The binder covers a patch of helices and loops on an antitoxin Xre/MbcA/ParS toxin-binding domain-containing protein from Burkholderiaceae. The patch mixes aromatic and charged side chains and takes in the target's C-terminal tail. Every structure and outcome here comes from computation, with no affinity measured.

Target sequence: MSHRRQAHERLSPEESDKAIRLARIVAQASATFGDPDKAMAWLRSGLQRFGGRTSLDMASTEHGARLVEEALTQIDEGYFA

Starting nanobody (VHH): QVQLQESGGGLVQSGGSLRLSCAASRNDIDLLAVGWYRQAPGNQRELVASITSSGRTNYVDSVKGRFTISRDIAENTVYLQMNSLNPEDTAVYYCKGVIFGVGDIEEYWGKGTQVTVSS

In silico complex, binder last:
């Protein structure tokens, strides 16, 4: 097993997956709120549905990211049925 | 406590127009999305029109082409323009607002405004 010092400059598959997941969440929030500043304010707020954790914190895992995506979908679609 | 306030209701003859407004009671509250509902005596409250936080609108078939929901971001107010009114539109109209509250998204109802369309 070889691991060069320069290799730590590249993202691991796991680090790349987390970065992509985070970017998707930010993009979805921006589309949902129609305003990037409102989206970031929401993403940085601790939410009761997440036990006080922020949506950004939740998005650090695949399961947490799905919960954030579901919340954004509810905001965009689910309040007026 | 947050309250939503409807205004613009009243008595109008068939074929007439009214514009309803829905605004939050506090200026520091972002009104993200609104659904307008109506309830006639003896009926369930039903959704009439909605506008989402992204600006997408939806209408029930019975009001399409006659009603228009819109948002004035500067005034933090959502309007329902009602044209070509007929007596079947007579109801109490309620706004249901989605706001960004402390810690999460919150939903509130207005107190309602009466719309009466005479024949």
């Amino acid at each position: 097993m070889s691991h060069r010092r320069q290799a730590h400059e590249r993202l691991s598959p796991e680090e790349s997956d987390k970065a992509i997941r985070l970017a998707r969440i930010v993009a979805q929030a921006s589309a949902t709120f129609g305003d990037p500043d409102k989206a970031m304010a929401w993403l940085r707020s601790g939410l009761q549905r997440f036990g006080g954790r922020t949506s950004l914190d939740m998005a650090s895992t695949e399961h947490g990211a799905r919960l954030v995506e579901e919340a954004l979908t509810q905001i965009d679609e689910g309040y007026f049925a | 406590q947050v309250q939503l306030q409807e205004s613009g209701g009243g008595l109008v003859q068939s074929g007439g127009s009214l514009r309803l407004s829905c605004a939050a009671s506090r200026n520091d509250i972002d009104l993200l999305a609104v659904g307008w509902y109506r309830q006639a005596p003896g009926n369930q409250r039903e959704l009439v029109a909605s506008i989402t936080s992204s600006g997408r609108t939806n209408y029930v078939d019975s009001v399409k082409g006659r009603f228009t929901i819109s948002r004035d971001i500067a005034e933090n107010t959502v309007y329902l323009q009602m044209n070509s009114l007929n007596p079947e539109d007579t109801a109490v109209y309620y706004c249901k607002g989605v706001i960004f509250g402390v810690g999460d998204i919150e939903e509130y109802w207005g107190k309602g405004t009466q719309v009466t369309v005479s024949s």

Numbering is sequential along each chain, not by an antibody scheme, and all mutations are in the binder. At the start, its CDR3 lies across the target's Phe33, Trp42, Ile75 and Tyr79, its CDR2 meets Thr32 and Asp76, and its framework helps cradle Phe80.

## Variant 1: CDR1 and CDR3

Computed against the starting design, L32V+F100S+D104E is negative for binding. Originally, Leu32 packs against the target's Phe33, Phe100 against Ala41 and Trp42, and Asp104 pairs with Arg49. The variant has no reliable pose. It keeps the acid but shrinks two hydrophobic side chains, which may be the cost.

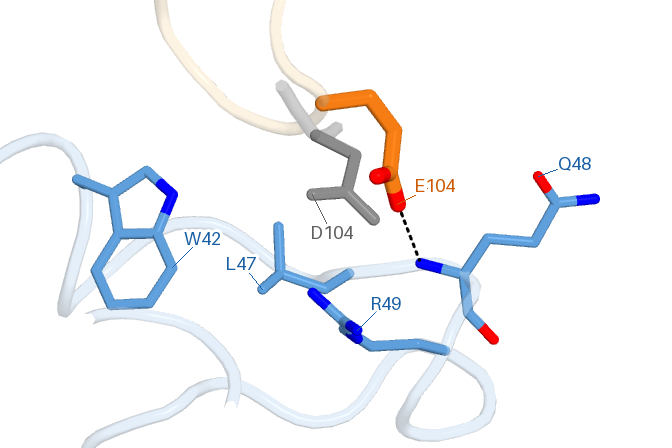
D104E near the target's Trp42, Leu47, Gln48 and Arg49, with the old side chain gray, the new one orange and target residues blue. In every panel, a dashed line is a polar contact in that particular model; the description keeps to bonds found in a majority of the models.

## Variant 2: positions 32 and 105

L32M+I105P may render the binder far more potent against the target, and it becomes the running best. Met32 loses steady contact, and Pro105 only grazes the target's Tyr79, where Ile105 also reached Phe33, Trp42 and Ile75. Three hydrogen bonds go as well. However, the binder's Phe100 now packs against Phe33 and Ile75, and its Leu31 finds Lys38. Proline perhaps reshapes CDR3 so that the ring takes over this hydrophobic patch, though neither mutation is tested alone.

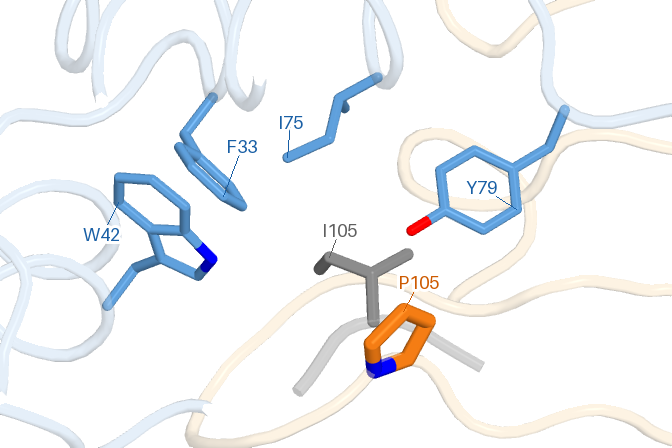
I105P beside the target's Phe33, Trp42, Ile75 and Tyr79.

## Variant 3: all three CDRs

Predicted binding for V34I+S54H+D104S falls far below the running best. Val34 hardly reaches the target's Phe80, but Ser54 hydrogen-bonds to the Asp76 backbone, and Asp104 to the Gln48 backbone. Disturbing two polar anchors could explain why no dependable pose emerges.

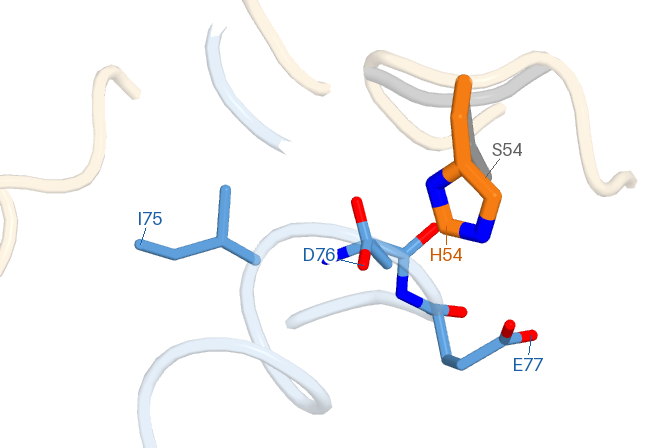
S54H, overlaid on the earlier pose, near the target's Ile75, Asp76 and Glu77.

## Variant 4: positions 100 and 104

Given F100Y+D104P, the binder will likely bind much worse. Phe100 sits among the target's Phe33, Ile75 and Tyr79, where a hydroxyl may be hard to satisfy. Proline at 104 constrains the backbone and probably disrupts the fit against the target's Leu47 and Gln48. Without a trustworthy pose, both ideas remain inferences.

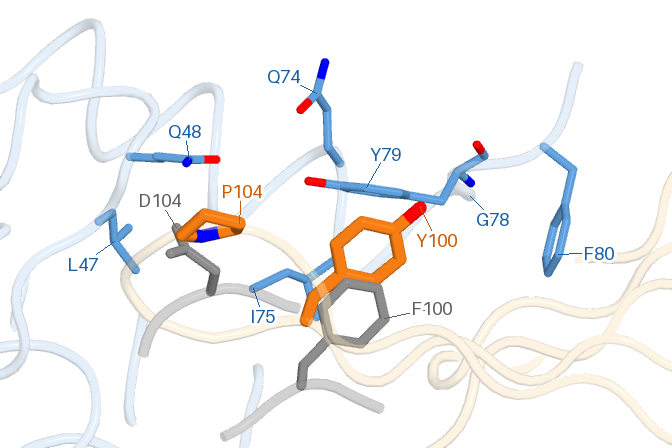
F100Y+D104P, overlaid on the earlier pose, near the target's Leu47, Gln48, Ile75 and Tyr79.

## Variant 5: around the target's Phe80

For G35A+K96I, the computed effect on binding is negative. Ala35 packs against the target's Phe80, which glycine only brushed, and Ile96 touches that ring as lysine did. Hydrophobic groups ought to suit an aromatic partner, so the contacts do not explain the decline.

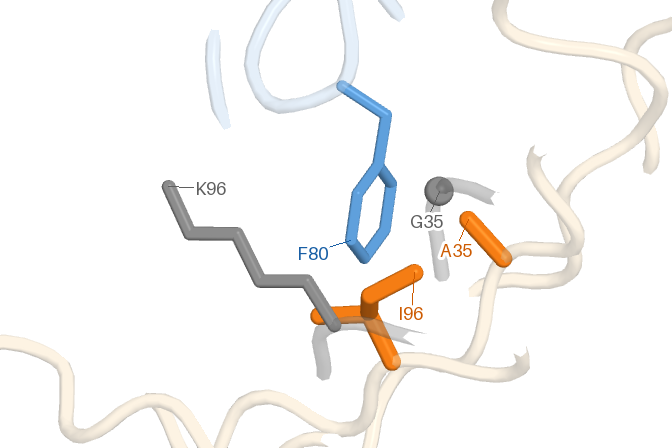
G35A+K96I around the target's Phe80.

## Variant 6: positions 56 and 100

R56K+F100I is expected to make the binder less potent than the running best. Lys56 keeps arginine's salt bridge to the target's Glu77, while Ile100 holds Phe33 and Ile75 but loses Tyr79. The binder's Leu31 also leaves Lys38. New contacts, including a salt bridge from its Asp30 to Lys38, apparently do not compensate.

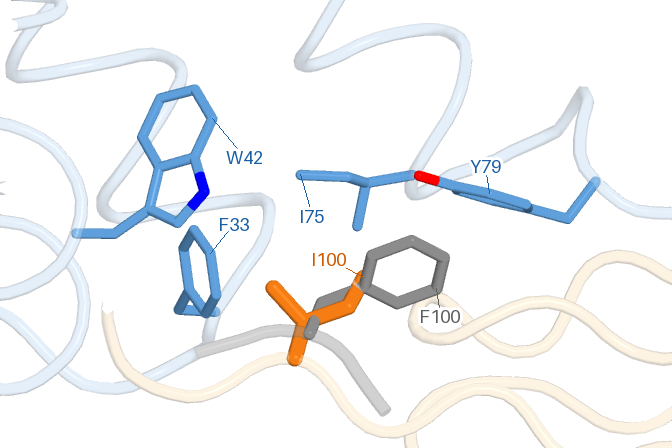
F100I among the target's Phe33, Trp42, Ile75 and Tyr79.

## Variant 7: two glycines

G35L+G101A lands far below the running best in predicted binding, with no convincing pose. Gly35 skims the target's Phe80, and Gly101 skims Phe33, Trp42 and Ser45. Either site may lack room for a side chain, or need a backbone shape that comes easily only to glycine.

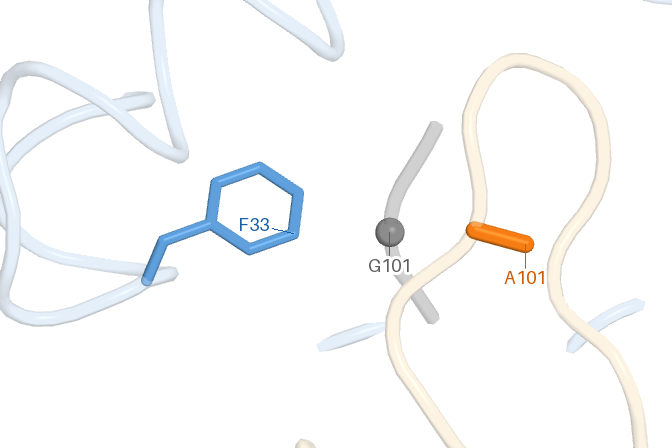
G101A near the target's Phe33.

## Variant 8: positions 56, 100 and 104

With R56K+F100W+D104L, the binder will likely bind far worse, and its placement becomes uncertain. Lysine preserves the charge facing the target's Glu77. Tryptophan, though, may overfill the site between Phe33, Ile75 and Tyr79, and leucine removes the acid beside Gln48.

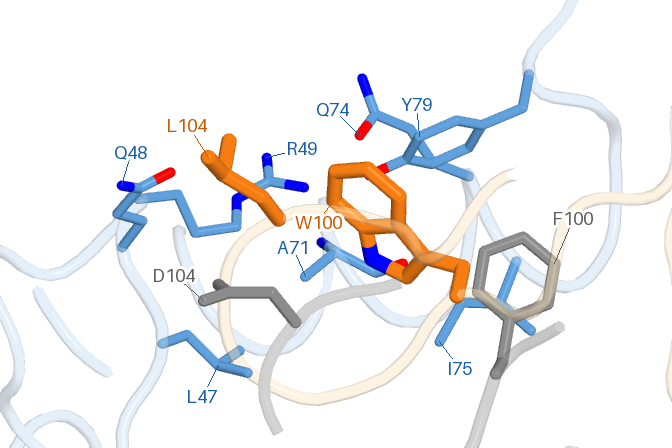
F100W+D104L, overlaid on the earlier pose, near the target's Leu47, Gln48, Ile75 and Tyr79.

## Variant 9: positions 53 and 103

S53I+G103Q computes as a setback for binding. Ile53 trades serine's hydrogen bond to the target's Ile75 backbone for packing against Phe33. Gln103 loses glycine's backbone bond to Ser45 and just reaches Gln48. The binder's Asp104 also lets go of Leu47 and its bond to Gln48, and its Phe100 leaves Phe33, suggesting that CDR3 is unseated.

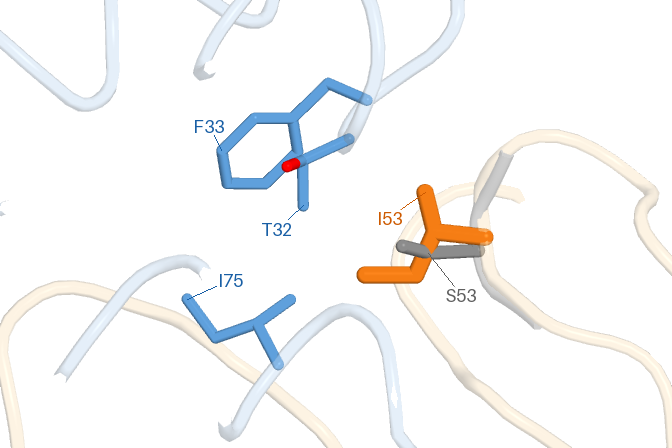
S53I near the target's Thr32, Phe33 and Ile75, with the old binder overlaid on the new pose.

## Variant 10: CDR2 and the CDR3 tip

S53P+S54R+V102N may make the binder more potent, and all three mutations are carried forward. Pro53 replaces a hydrogen bond with packing against the target's Phe33 and Ile75. Arg54 does what serine cannot, forming a salt bridge with Asp76 while also packing against Ala31 and Thr32 and bonding to their backbones. Asn102 gives up valine's contact with Ala41 and scarcely touches Ser45. The gain plausibly comes from CDR2, although the mutations arrive together.

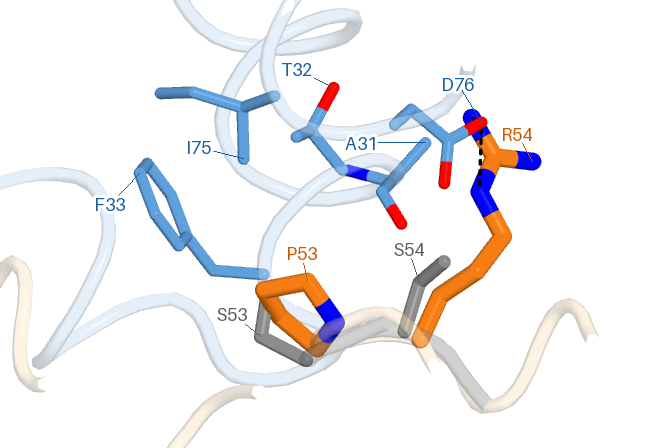
S53P+S54R against the target's Ala31, Thr32, Phe33, Ile75 and Asp76, with the old binder overlaid on the new pose.

## Variant 11: positions 56 and 99

The prediction places R56Y+I99L above the running best, which it replaces. Arg56, by now paired with the target's Asp76, gives way to a tyrosine that packs against that residue. The charge may be dispensable with the binder's Arg54 serving the same acid. Position 99 has no stable contact before or after. The pose also shifts: the binder's Ala33 moves from Phe80 to Ala81, and its framework Tyr37 bonds to the Ala81 backbone.

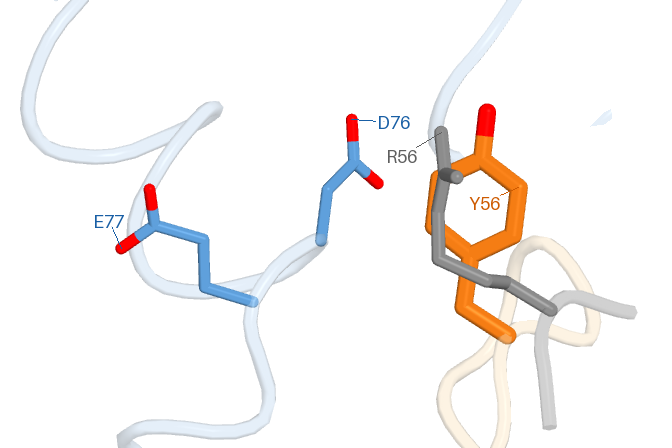
R56Y beside the target's Asp76 and Glu77.

## Variant 12: three sites in CDR2

If given T52S+R54S+Y56K, the binder will likely bind much worse. Ser52 and Ser54 both hydrogen-bond to the target's Asp76, and Lys56 bridges Asp76 and Glu77. Yet Arg54's salt bridge and its packing against Ala31 are gone, and the binder slips from Ala81 back to Phe80. Extra polar contacts seem a poor exchange for the larger side chains and that grip on the tail.

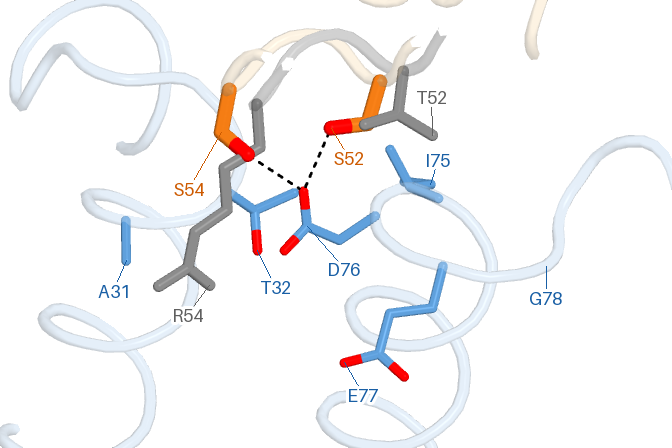
T52S+R54S near the target's Ala31, Thr32, Asp76 and Glu77.

## Variant 13: positions 50 and 104

Computed against the running best, S50Y+D104G is strongly negative for binding and yields no reliable pose. Ser50 lies just within reach of the target's Ala81, where tyrosine might crowd the tail. Glycine removes the side chain that lies against the target's Leu47 and Gln48, and may loosen CDR3.

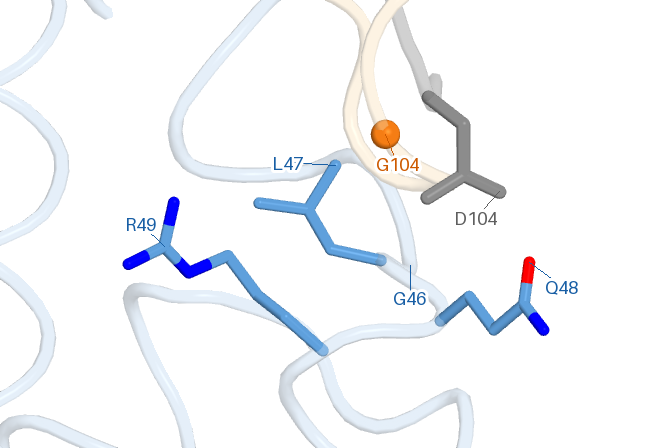
D104G, overlaid on the earlier pose, near the target's Gly46, Leu47, Gln48 and Arg49.

## Variant 14: charges at the CDR3 tip

G101D+N102R may leave the binder less potent. In the running best, Gly101 bonds backbone to backbone with the target's Trp42, while Asn102 and Gly103 both bond to Ser45. All three bonds disappear, leaving Asp101 to graze Ala41 and Arg102 to graze Ser45 and Gly46. Neither charge finds a salt bridge, and the turn probably fits less closely.

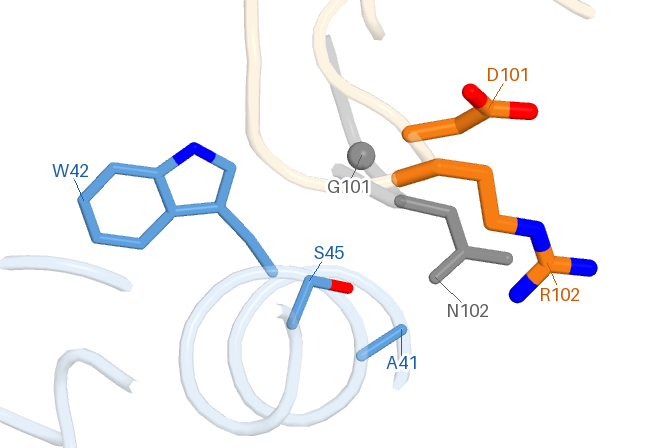
G101D+N102R near the target's Ala41, Trp42 and Ser45.

## Variant 15: positions 102 to 104

Modelled binding for N102H+G103S+D104Y sits far below the running best. The original three residues hydrogen-bond to the target's Ser45 and Gln48. Every replacement is larger, and the lack of a credible pose suggests that this stretch cannot accommodate them together.

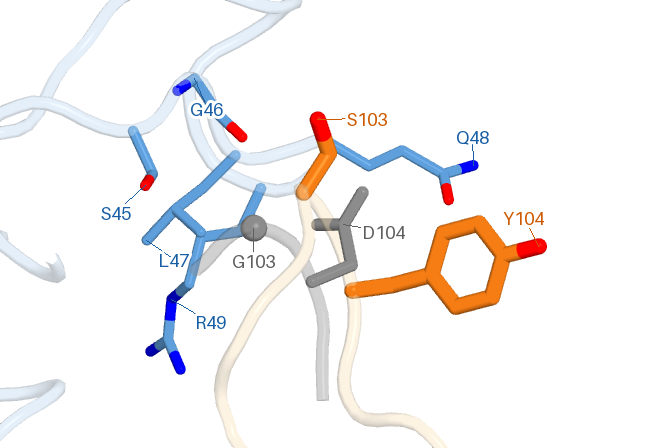
G103S+D104Y, overlaid on the earlier pose, along the target's loop from Ser45 to Arg49.

## Variant 16: positions 31 and 100

With L31F+F100I, the binder will likely bind far worse, with no settled pose. Leu31 rests against the target's Lys38, and Phe100 against Phe33, Ile75 and Phe80. Isoleucine may underfill that site, as variant 6 hints, but the bulkier Phe31 could also contribute.

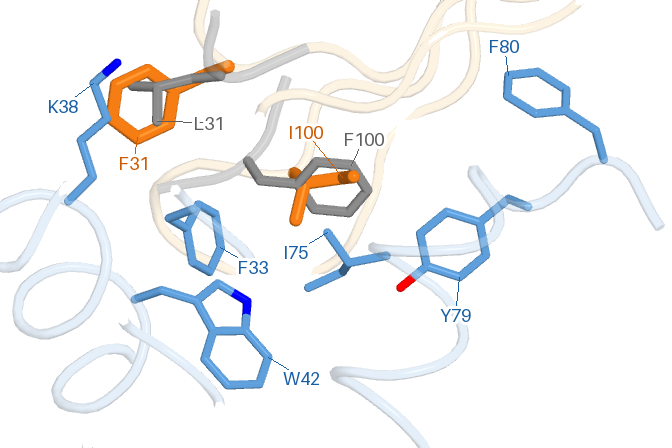
L31F+F100I near the target's Phe33, Lys38, Ile75 and Phe80.

## What this target wants

The overall best is variant 11, which carries L32M+S53P+S54R+R56Y+I99L+V102N+I105P. It has a confidently modelled interface and is predicted to bind far better than the start.

Final sequence: QVQLQESGGGLVQSGGSLRLSCAASRNDIDLMAVGWYRQAPGNQRELVASITPRGYTNYVDSVKGRFTISRDIAENTVYLQMNSLNPEDTAVYYCKGVLFGNGDPEEYWGKGTQVTVSS

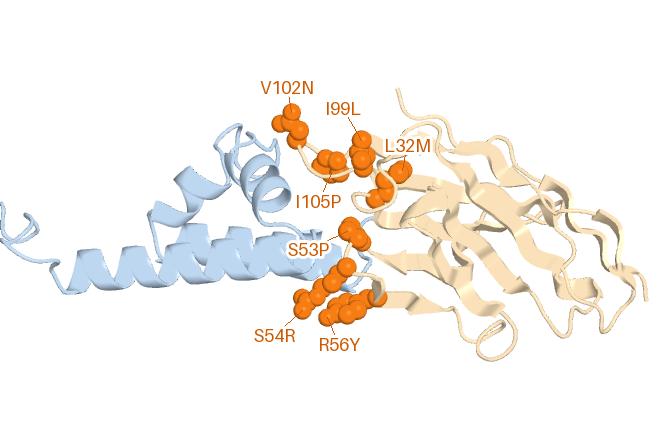
The final complex, with the target pale blue, the binder pale orange and side chains that differ from the start as orange spheres.

The predictions favor a hydrophobic center, with the binder's Phe100 against the target's Phe33, Ile75 and Phe80, supported by Pro53, Val98 and Pro105. Beside it, they favor a compact, polar turn of Gly101, Asn102, Gly103 and Asp104, hydrogen-bonded to the target's Trp42, Ser45 and Gln48.

At the edges, they favor a long, basic Arg54 and an aromatic Tyr56 at the target's Asp76, and an acidic Asp30 and aliphatic Leu31 at its Lys38. The binder's Tyr37 and Lys96 supply hydrogen bonds to the target's terminal Ala81.

They argue against replacing the binder's Phe100 or Asp104, adding side chains at its glycines 35, 101 and 103, or putting lysine at 56. Every variant with such a change is predicted to bind worse, although each carries other mutations too, so these cautions rest on recurring patterns rather than isolated effects.